Designing a minibinder against a DUF6483 family protein

How do you hold on to a surface that is oily in the middle and charged around the edges? This site, on a DUF6483 family protein from Eubacteriales, mixes methionine, phenylalanine and branched hydrocarbon side chains with glutamates and lysines. A binder has to cover the first group while accommodating the second.

The target, possibly one domain of the protein: MGLFYKQKQDKFLDFESLSGDDMIYIVLKKLVAEGKFNEGENFLFEEAKKNITPRVFNIGTWFYETLNEKEDEELLKANFTREEIEDGLKDFKKIFKAMNK

The starting binder, a helical design of 84 residues: SLVDALRNRLDAAGLGQHSERIAEFEAIAARRAAAGEPGEDSARDHLRLYEILKALRPILQNASSERVRAYARELMRRIISILQ

This is the structural model for those sequences.
């Protein structure tokens, strides 16, 4: 088990294959886990405007779907609303309209 | 230190513009070690770690020196561990 543990750590060093989009997801997951929803949304939009890719689109829809599953109290504590989830997702999708052309 | 070694190698390779981001990782890591619990400034720290990751990735992929690539890889590993 110790040798496999060291080999597992070497396998985790496969960072050469880690995409920029994967890094966006890792950070966004952490922000959501810590209840930093506005910070996560700002980060998502900032990166999406620079990275119009199908993966970033999927990451963003995941973000809003995840927030929509939160209780009202959790959203309110983070100064976030159901209306902002709806409006934010709509605005986010606008960034990607050209991708389908 | 690992950060000092990478900074020196980047400066020698003409990539010194990344030095500020490397120093910021060192400051974040030291602050988190001293605090004993996840951060009061955690969102800012995560975004700064993201910028450092972005700067390290092309170094890992493109630097001619294997030693520079190895330092970048280890630093990226530490950052990902923080972000999990």
């Amino acid at each position: 088990m110790g040798l496999f543990y060291k080999q597992k750590q070497d396998k985790f060093l496969d960072f050469e294959s880690l995409s920029g989009d994967d890094m966006i997801y890792i950070v966004l997951k952490k922000l959501v886990a810590e209840g930093k929803f506005n910070e996560g949304e700002n980060f998502l939009f900032e990166e999406a405007k620079k990275n119009i890719t199908p993966r970033v689109f999927n990451i963003g829809t995941w973000f809003y779907e995840t927030l929509n599953e939160k209780e009202d109290e959790e959203l309110l504590k983070a100064n976030f609303t159901r209306e902002e989830i709806e409006d934010g997702l709509k605005d986010f999708k606008k960034i990607f309209k050209a991708m389908n052309k | 230190s690992l950060v000092d070694a990478l900074r020196n190698r980047l400066d020698a390779a003409g990539l010194g513009q990344h030095s500020e981001r490397i120093a910021e990782f060192e400051a974040i890591a030291a602050r988190r070690a001293a605090a004993g619990e996840p951060g009061e400034d955690s969102a800012r720290d995560h975004l700064r770690l993201y910028e450092i990751l972005k700067a390290l990735r092309p170094i890992l992929q493109n630097a001619s020196s294997e030693r520079v690539r190895a330092y970048a890889r280890e630093l990226m590993r530490r950052i990902i561990s923080i972000l999990q």

Every structure and binding outcome here is computed rather than measured.

The binder's helix 3 lays L47, Y50 and L53 across target F43, V27 and M23, while helix 4 reaches target F15 and I26. Each trial makes a pair of binder mutations in the working design, the best one so far, and is compared with it.

1. With R57L and Q84Y, is predicted binding stronger or weaker? Weaker. In helix 3, R57 hydrogen-bonds to the backbone of target L18 and rests against S19 and M23. Leucine touches target L18 and M23 but cannot make that bond. At the binder's tail, Y84 lies against target D10, and the backbone bond to target K30 disappears. Either lost bond may matter, and the starting design stays.

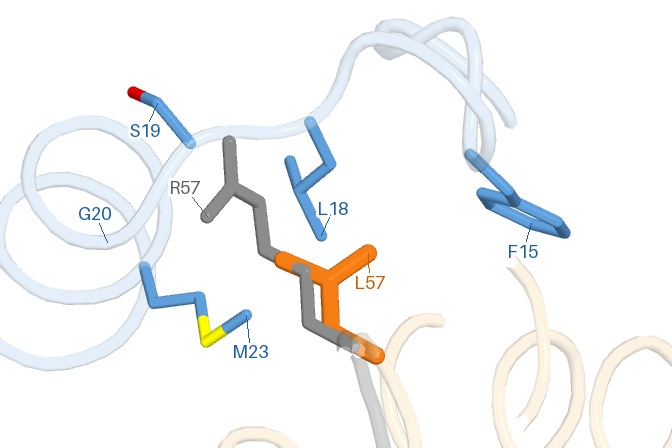
R57L beside target L18, S19 and M23, with the old side chain gray, the new one orange and target residues blue. In every panel, a dashed line is a polar contact in that particular model; only those that persist from model to model count as bonds in the text.

2. Do A43Y and L83M leave predicted binding intact? Yes, essentially untouched. A43 sits against target K36 and E39; tyrosine reaches L31, E34 and K36, with a backbone bond to E34. Binder H46, however, loses its own bond to target E34, so gains and losses may cancel. Methionine meets target I26 just as L83 does. Neither mutation is kept.

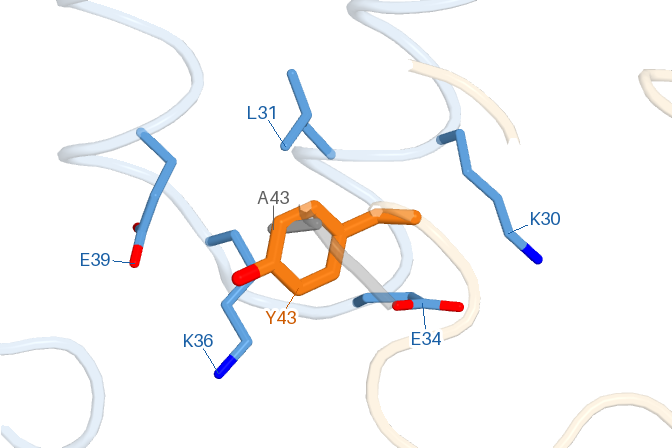
A43Y with target L31, E34, K36 and E39.

3. Are R32K and H46D favourable or unfavourable for predicted binding? Favourable. R32 in helix 2 has no steady partner, whereas K32 forms a salt bridge with target E34. H46 lies against target K30, L31 and E34 and hydrogen-bonds to E34; aspartate gives up that bond and brings a like charge near the glutamate. The salt bridge plausibly outweighs this, though neither mutation is tested alone. Both enter the working design.

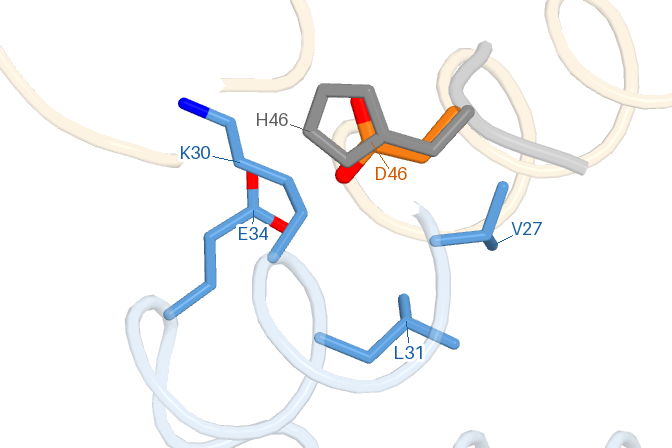
H46D among target V27, K30, L31 and E34.

4. With L53I and Q61R, does the modelled binder become less sticky? No, about equally sticky. Isoleucine preserves the hydrophobic contact that L53 makes with target M23. Q61 only grazes target E16, and arginine finds no lasting partner despite its complementary charge. The working design is unchanged.

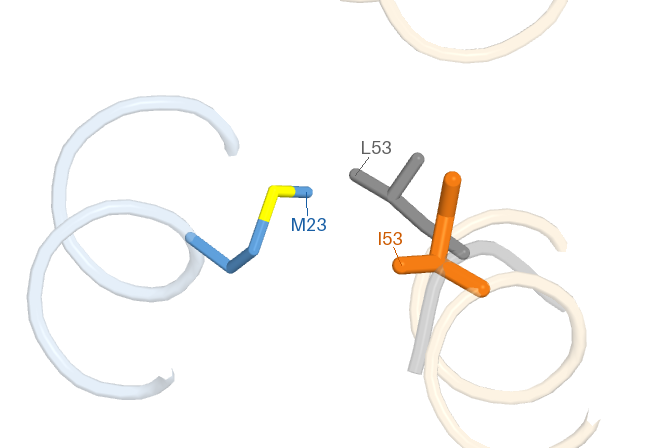
L53I next to target M23.

5. Do E40L and I80A make predicted binding stronger or weaker? Much weaker. The binder adopts a different pose. Loop residue 40, which only brushes target K36 as glutamate, now contacts E39, N42 and F43. I80 rests on target F15, and alanine meets both F12 and F15 in the new arrangement. Shrinking that side chain may loosen the original fit, or the new leucine may draw the binder elsewhere. Both are dropped.

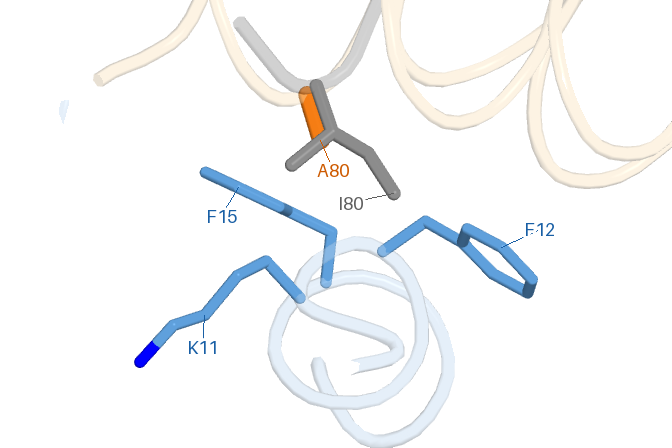
I80A with target K11, F12 and F15, the two binders superimposed.

6. Do Q61K and L83W leave predicted binding intact? No, they impair it. Lysine at 61 makes no steady contact. Tryptophan extends the reach of position 83 from target I26 to V27 and K30, but neighbouring binder I82 loses its backbone bond to target K30. The large ring may displace the end of helix 4, so touching more of the target need not help. Neither is kept.

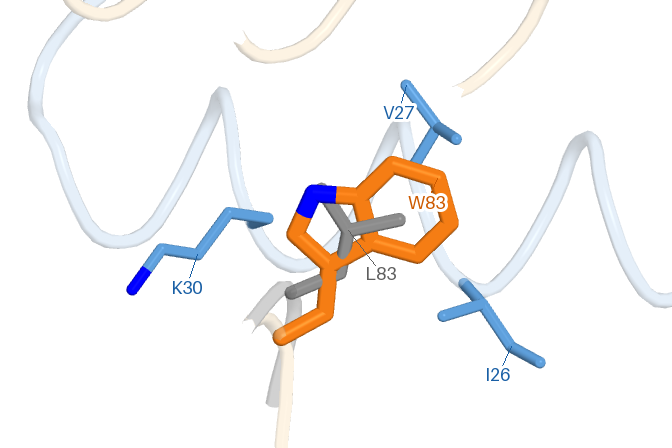
L83W against target I26, V27 and K30.

7. Are S42R and L83Y favourable or unfavourable in the model? Strongly unfavourable. No reliable bound arrangement emerges, so there are no new contacts to read. The pair removes the small serine that hydrogen-bonds to target E34 and the leucine that rests on target I26. Crowding at either spot is possible, and the pair is discarded.

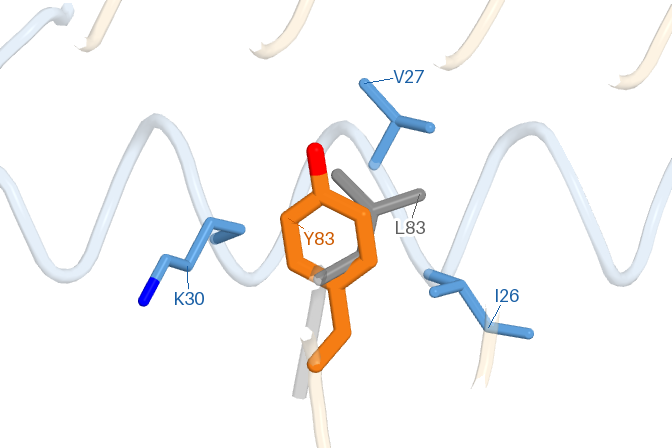
L83Y near target I26, V27 and K30.

8. Do S42P and R77Y make the binder less sticky, as predicted? Yes, less sticky. Proline lies against target E34 and K36 but lacks serine's hydroxyl for bonding to E34. Binder K32 also loses its salt bridge, and binder D41 comes near the like-charged target E39. Tyrosine keeps R77's contact with target F15, which suggests the trouble lies around position 42. Both are dropped.

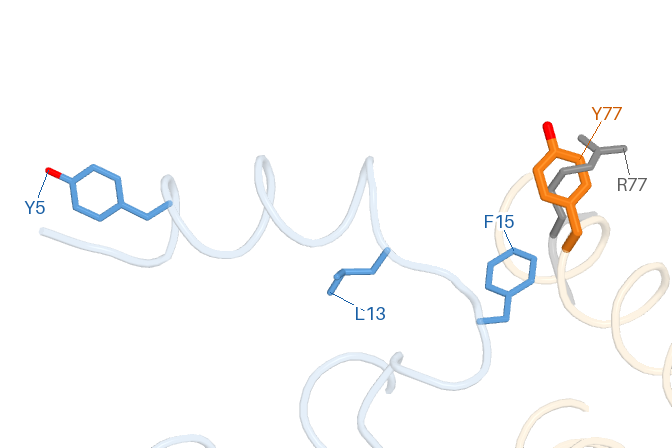
R77Y with target Y5, L13 and F15.

9. For Y50N with Q84R, is the expected binding stronger or weaker? Far weaker. Binder Y50 spreads over target M23, I24, V27, F43 and E47, and hydrogen-bonds to E47. Asparagine is too short and polar to cover that patch, and the model cannot place the variant with confidence. Since Q84 only skims target I26 and K30, the missing ring is the likelier cause. Neither is kept.

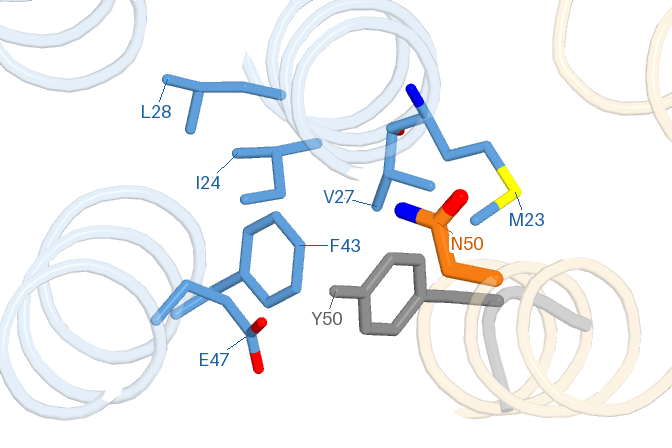
Y50N, overlaid on the earlier pose, with target M23, I24, V27, F43 and E47.

10. Does predicted binding survive K54L and R73I intact? No, it suffers badly. Binder K54 sits near the like-charged target K50, so leucine removes a possible repulsion, and it does reach target F43, though in a different pose. Meanwhile, R73's salt bridge to target E16 gives way to an isoleucine that scarcely reaches L18. That bridge may help position helix 4. The working design stands.

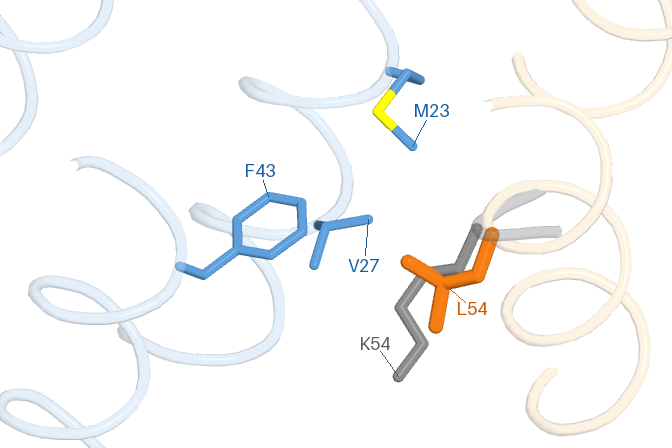
K54L with target M23, V27 and F43, the two binders superimposed.

11. Is the pair Y50E and K54A predicted to be favourable or unfavourable? Strongly unfavourable. No dependable pose is found. In the old arrangement, glutamate would bring a negative charge onto the target's hydrophobic patch and close to its E47. That probably outweighs any relief from removing the lysine near target K50. Both are discarded.

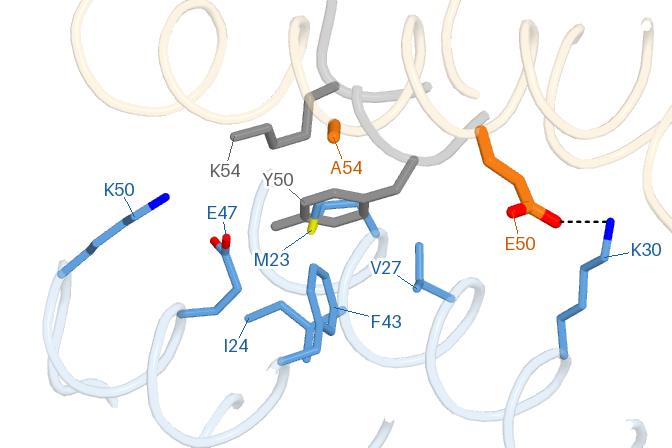
Y50E and K54A facing target M23, V27, F43, E47 and K50.

12. With R57E and L83D, is the binder expected to be less sticky? Yes, much less. The model offers no convincing complex. Glutamate cannot donate the hydrogen bond R57 gives to the backbone of target L18, and aspartate is a poor partner for the hydrocarbon of target I26. Either could be responsible, and neither is kept.

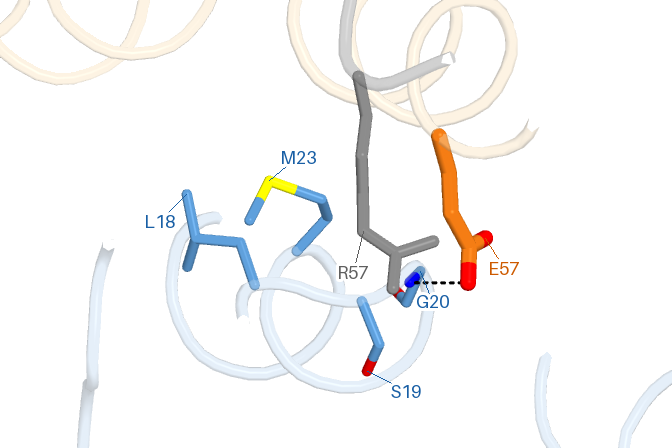
R57E near target L18, S19, G20 and M23.

13. Do L53W and R57M give stronger or weaker predicted binding? Neither; it is about equal. Tryptophan keeps L53's contact with target M23 and adds G20, where the absence of a side chain leaves room. Methionine holds none of R57's contacts steadily. Binder K32 loses its bridge to target E34, while binder D46 gains one to target K30. The gains may offset the losses, and the working design stays.

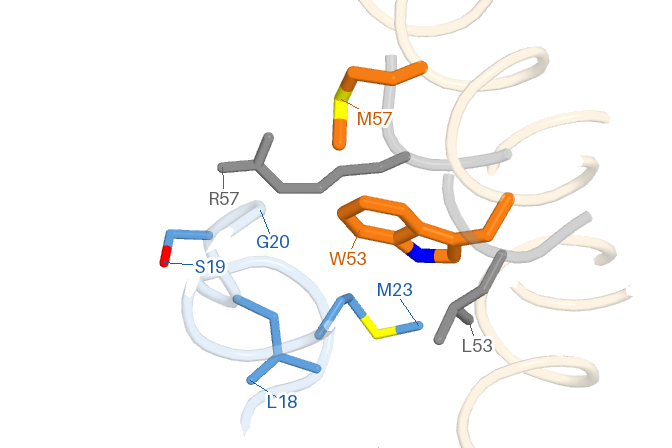
L53W and R57M with target L18, S19, G20 and M23.

14. Do L47R and Y50I leave modelled binding intact? No, they impair it severely. Arginine abandons L47's contact with target F43. Isoleucine touches only target V27 and K30, without tyrosine's breadth or its bond to E47. The pose shifts, and binder K32, P38 and S42 all release target E34. Hydrophobicity alone may not suffice at position 50, though the loss of L47 clouds that reading. Both are dropped.

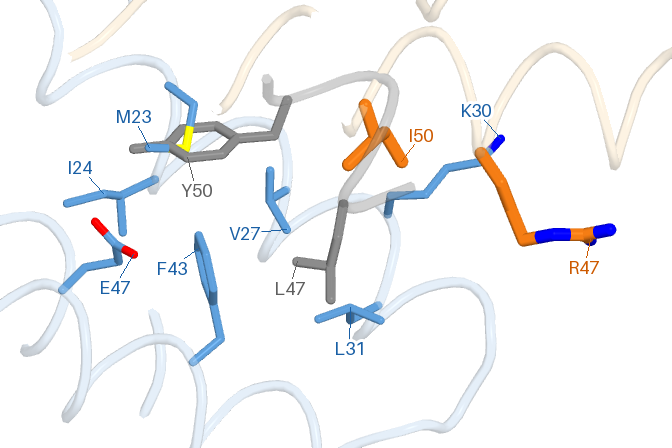
Y50I and L47R among target M23, V27, K30, F43 and E47.

15. Are P38R and R57M favourable or unfavourable for computed binding? Unfavourable. Loop residue P38 rests on target E34, but arginine makes no stable contact. Methionine keeps target S19 and M23 without the bond to L18. As in trial 13, binder K32's salt bridge gives way to one between binder D46 and target K30. R57M is tolerated there, so either P38R is costly here or W53 compensates there. Neither is kept.

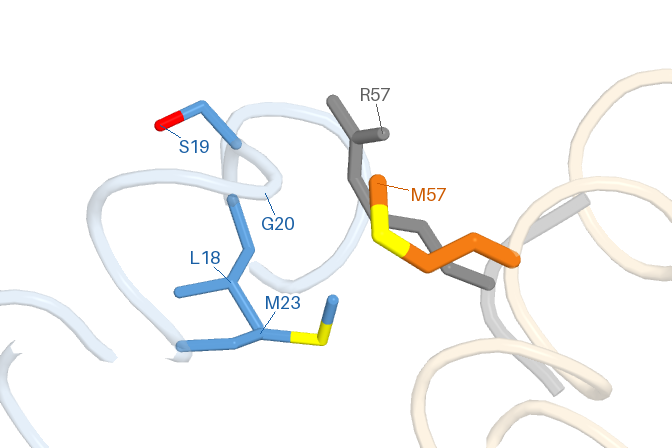
R57M beside target L18, S19, G20 and M23.

16. With D11P and I79T, does the modelled binder become less sticky? No, it becomes stickier. Neither position, one in a loop and the other in helix 4, steadily touches the target before or after, so contacts do not explain the gain. Proline might stiffen the loop, but that is conjecture. Both mutations join the working design.

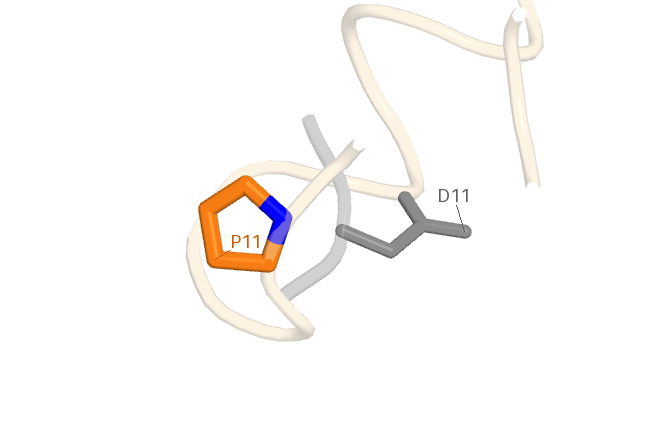
D11P, the two binders superimposed, with no target residue close enough to draw.

17. With G39T and P58S, is predicted binding stronger or weaker? Neither; it is about equal. Loop position 39 bonds to target K36 through its backbone, which threonine does just as glycine does. Position 58 in helix 3 has no steady target contact either way. The working design is unchanged.

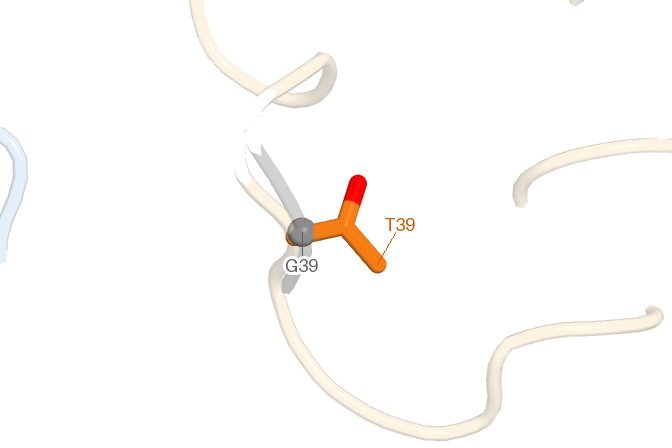
G39T, with no target residue close enough to draw.

18. Do E26P and D41Q leave predicted binding intact? Yes, essentially untouched. These positions, in helices 2 and 3, lack steady target contacts before and after. Proline can disrupt a helix, but the only interface change noted is that binder R57 lifts off target S19. Neither is kept.

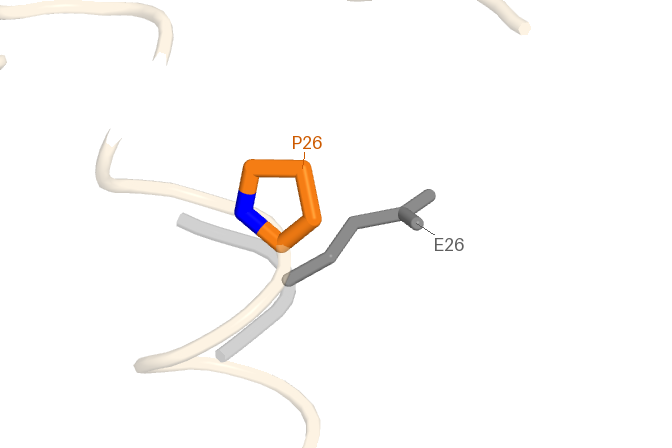
E26P, with no target residue close enough to draw.

The best design overall comes from trial 16 and carries D11P, R32K, H46D and I79T. Its predicted binding is far better than the starting design's, and its interface is modelled with confidence.

Its sequence: SLVDALRNRLPAAGLGQHSERIAEFEAIAARKAAAGEPGEDSARDDLRLYEILKALRPILQNASSERVRAYARELMRRTISILQ

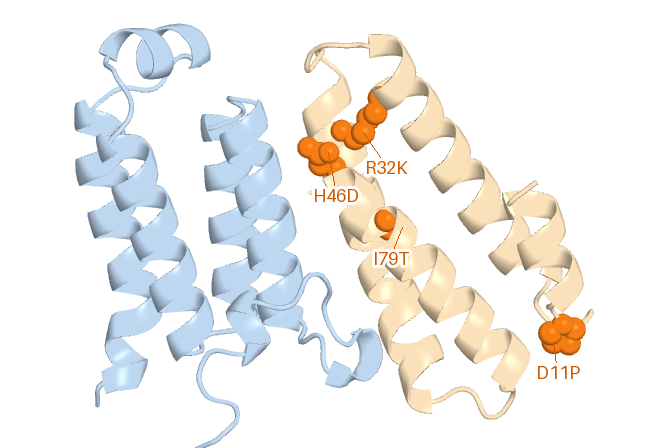
The final complex, with the target pale blue, the binder pale orange and side chains that differ from the start as orange spheres.

What does this target want? Because mutations come in pairs, the lessons for single positions are inferences. At the centre, the predictions favour tyrosine at binder position 50, covering target M23, I24, V27 and F43 while bonding to E47. Hydrophobic side chains support it: L47 on target F43, leucine or a larger or similar residue at 53 on M23, L60 and I80 on F15, and leucine or methionine at 83 on I26.

Around the edge, they favour K32, introduced with D46, pairing with target E34, and R73 pairing with target E16. They also lean toward keeping P38 against target E34 and R57 bonded to the backbone of target L18, although R57 can be spared alongside W53. Away from the interface, P11 with T79 is favoured for reasons the contacts do not reveal.

The predictions argue against replacing Y50, putting aromatic rings at 83, placing arginine or proline at 42, and introducing charges where the binder meets the target's hydrophobic side chains.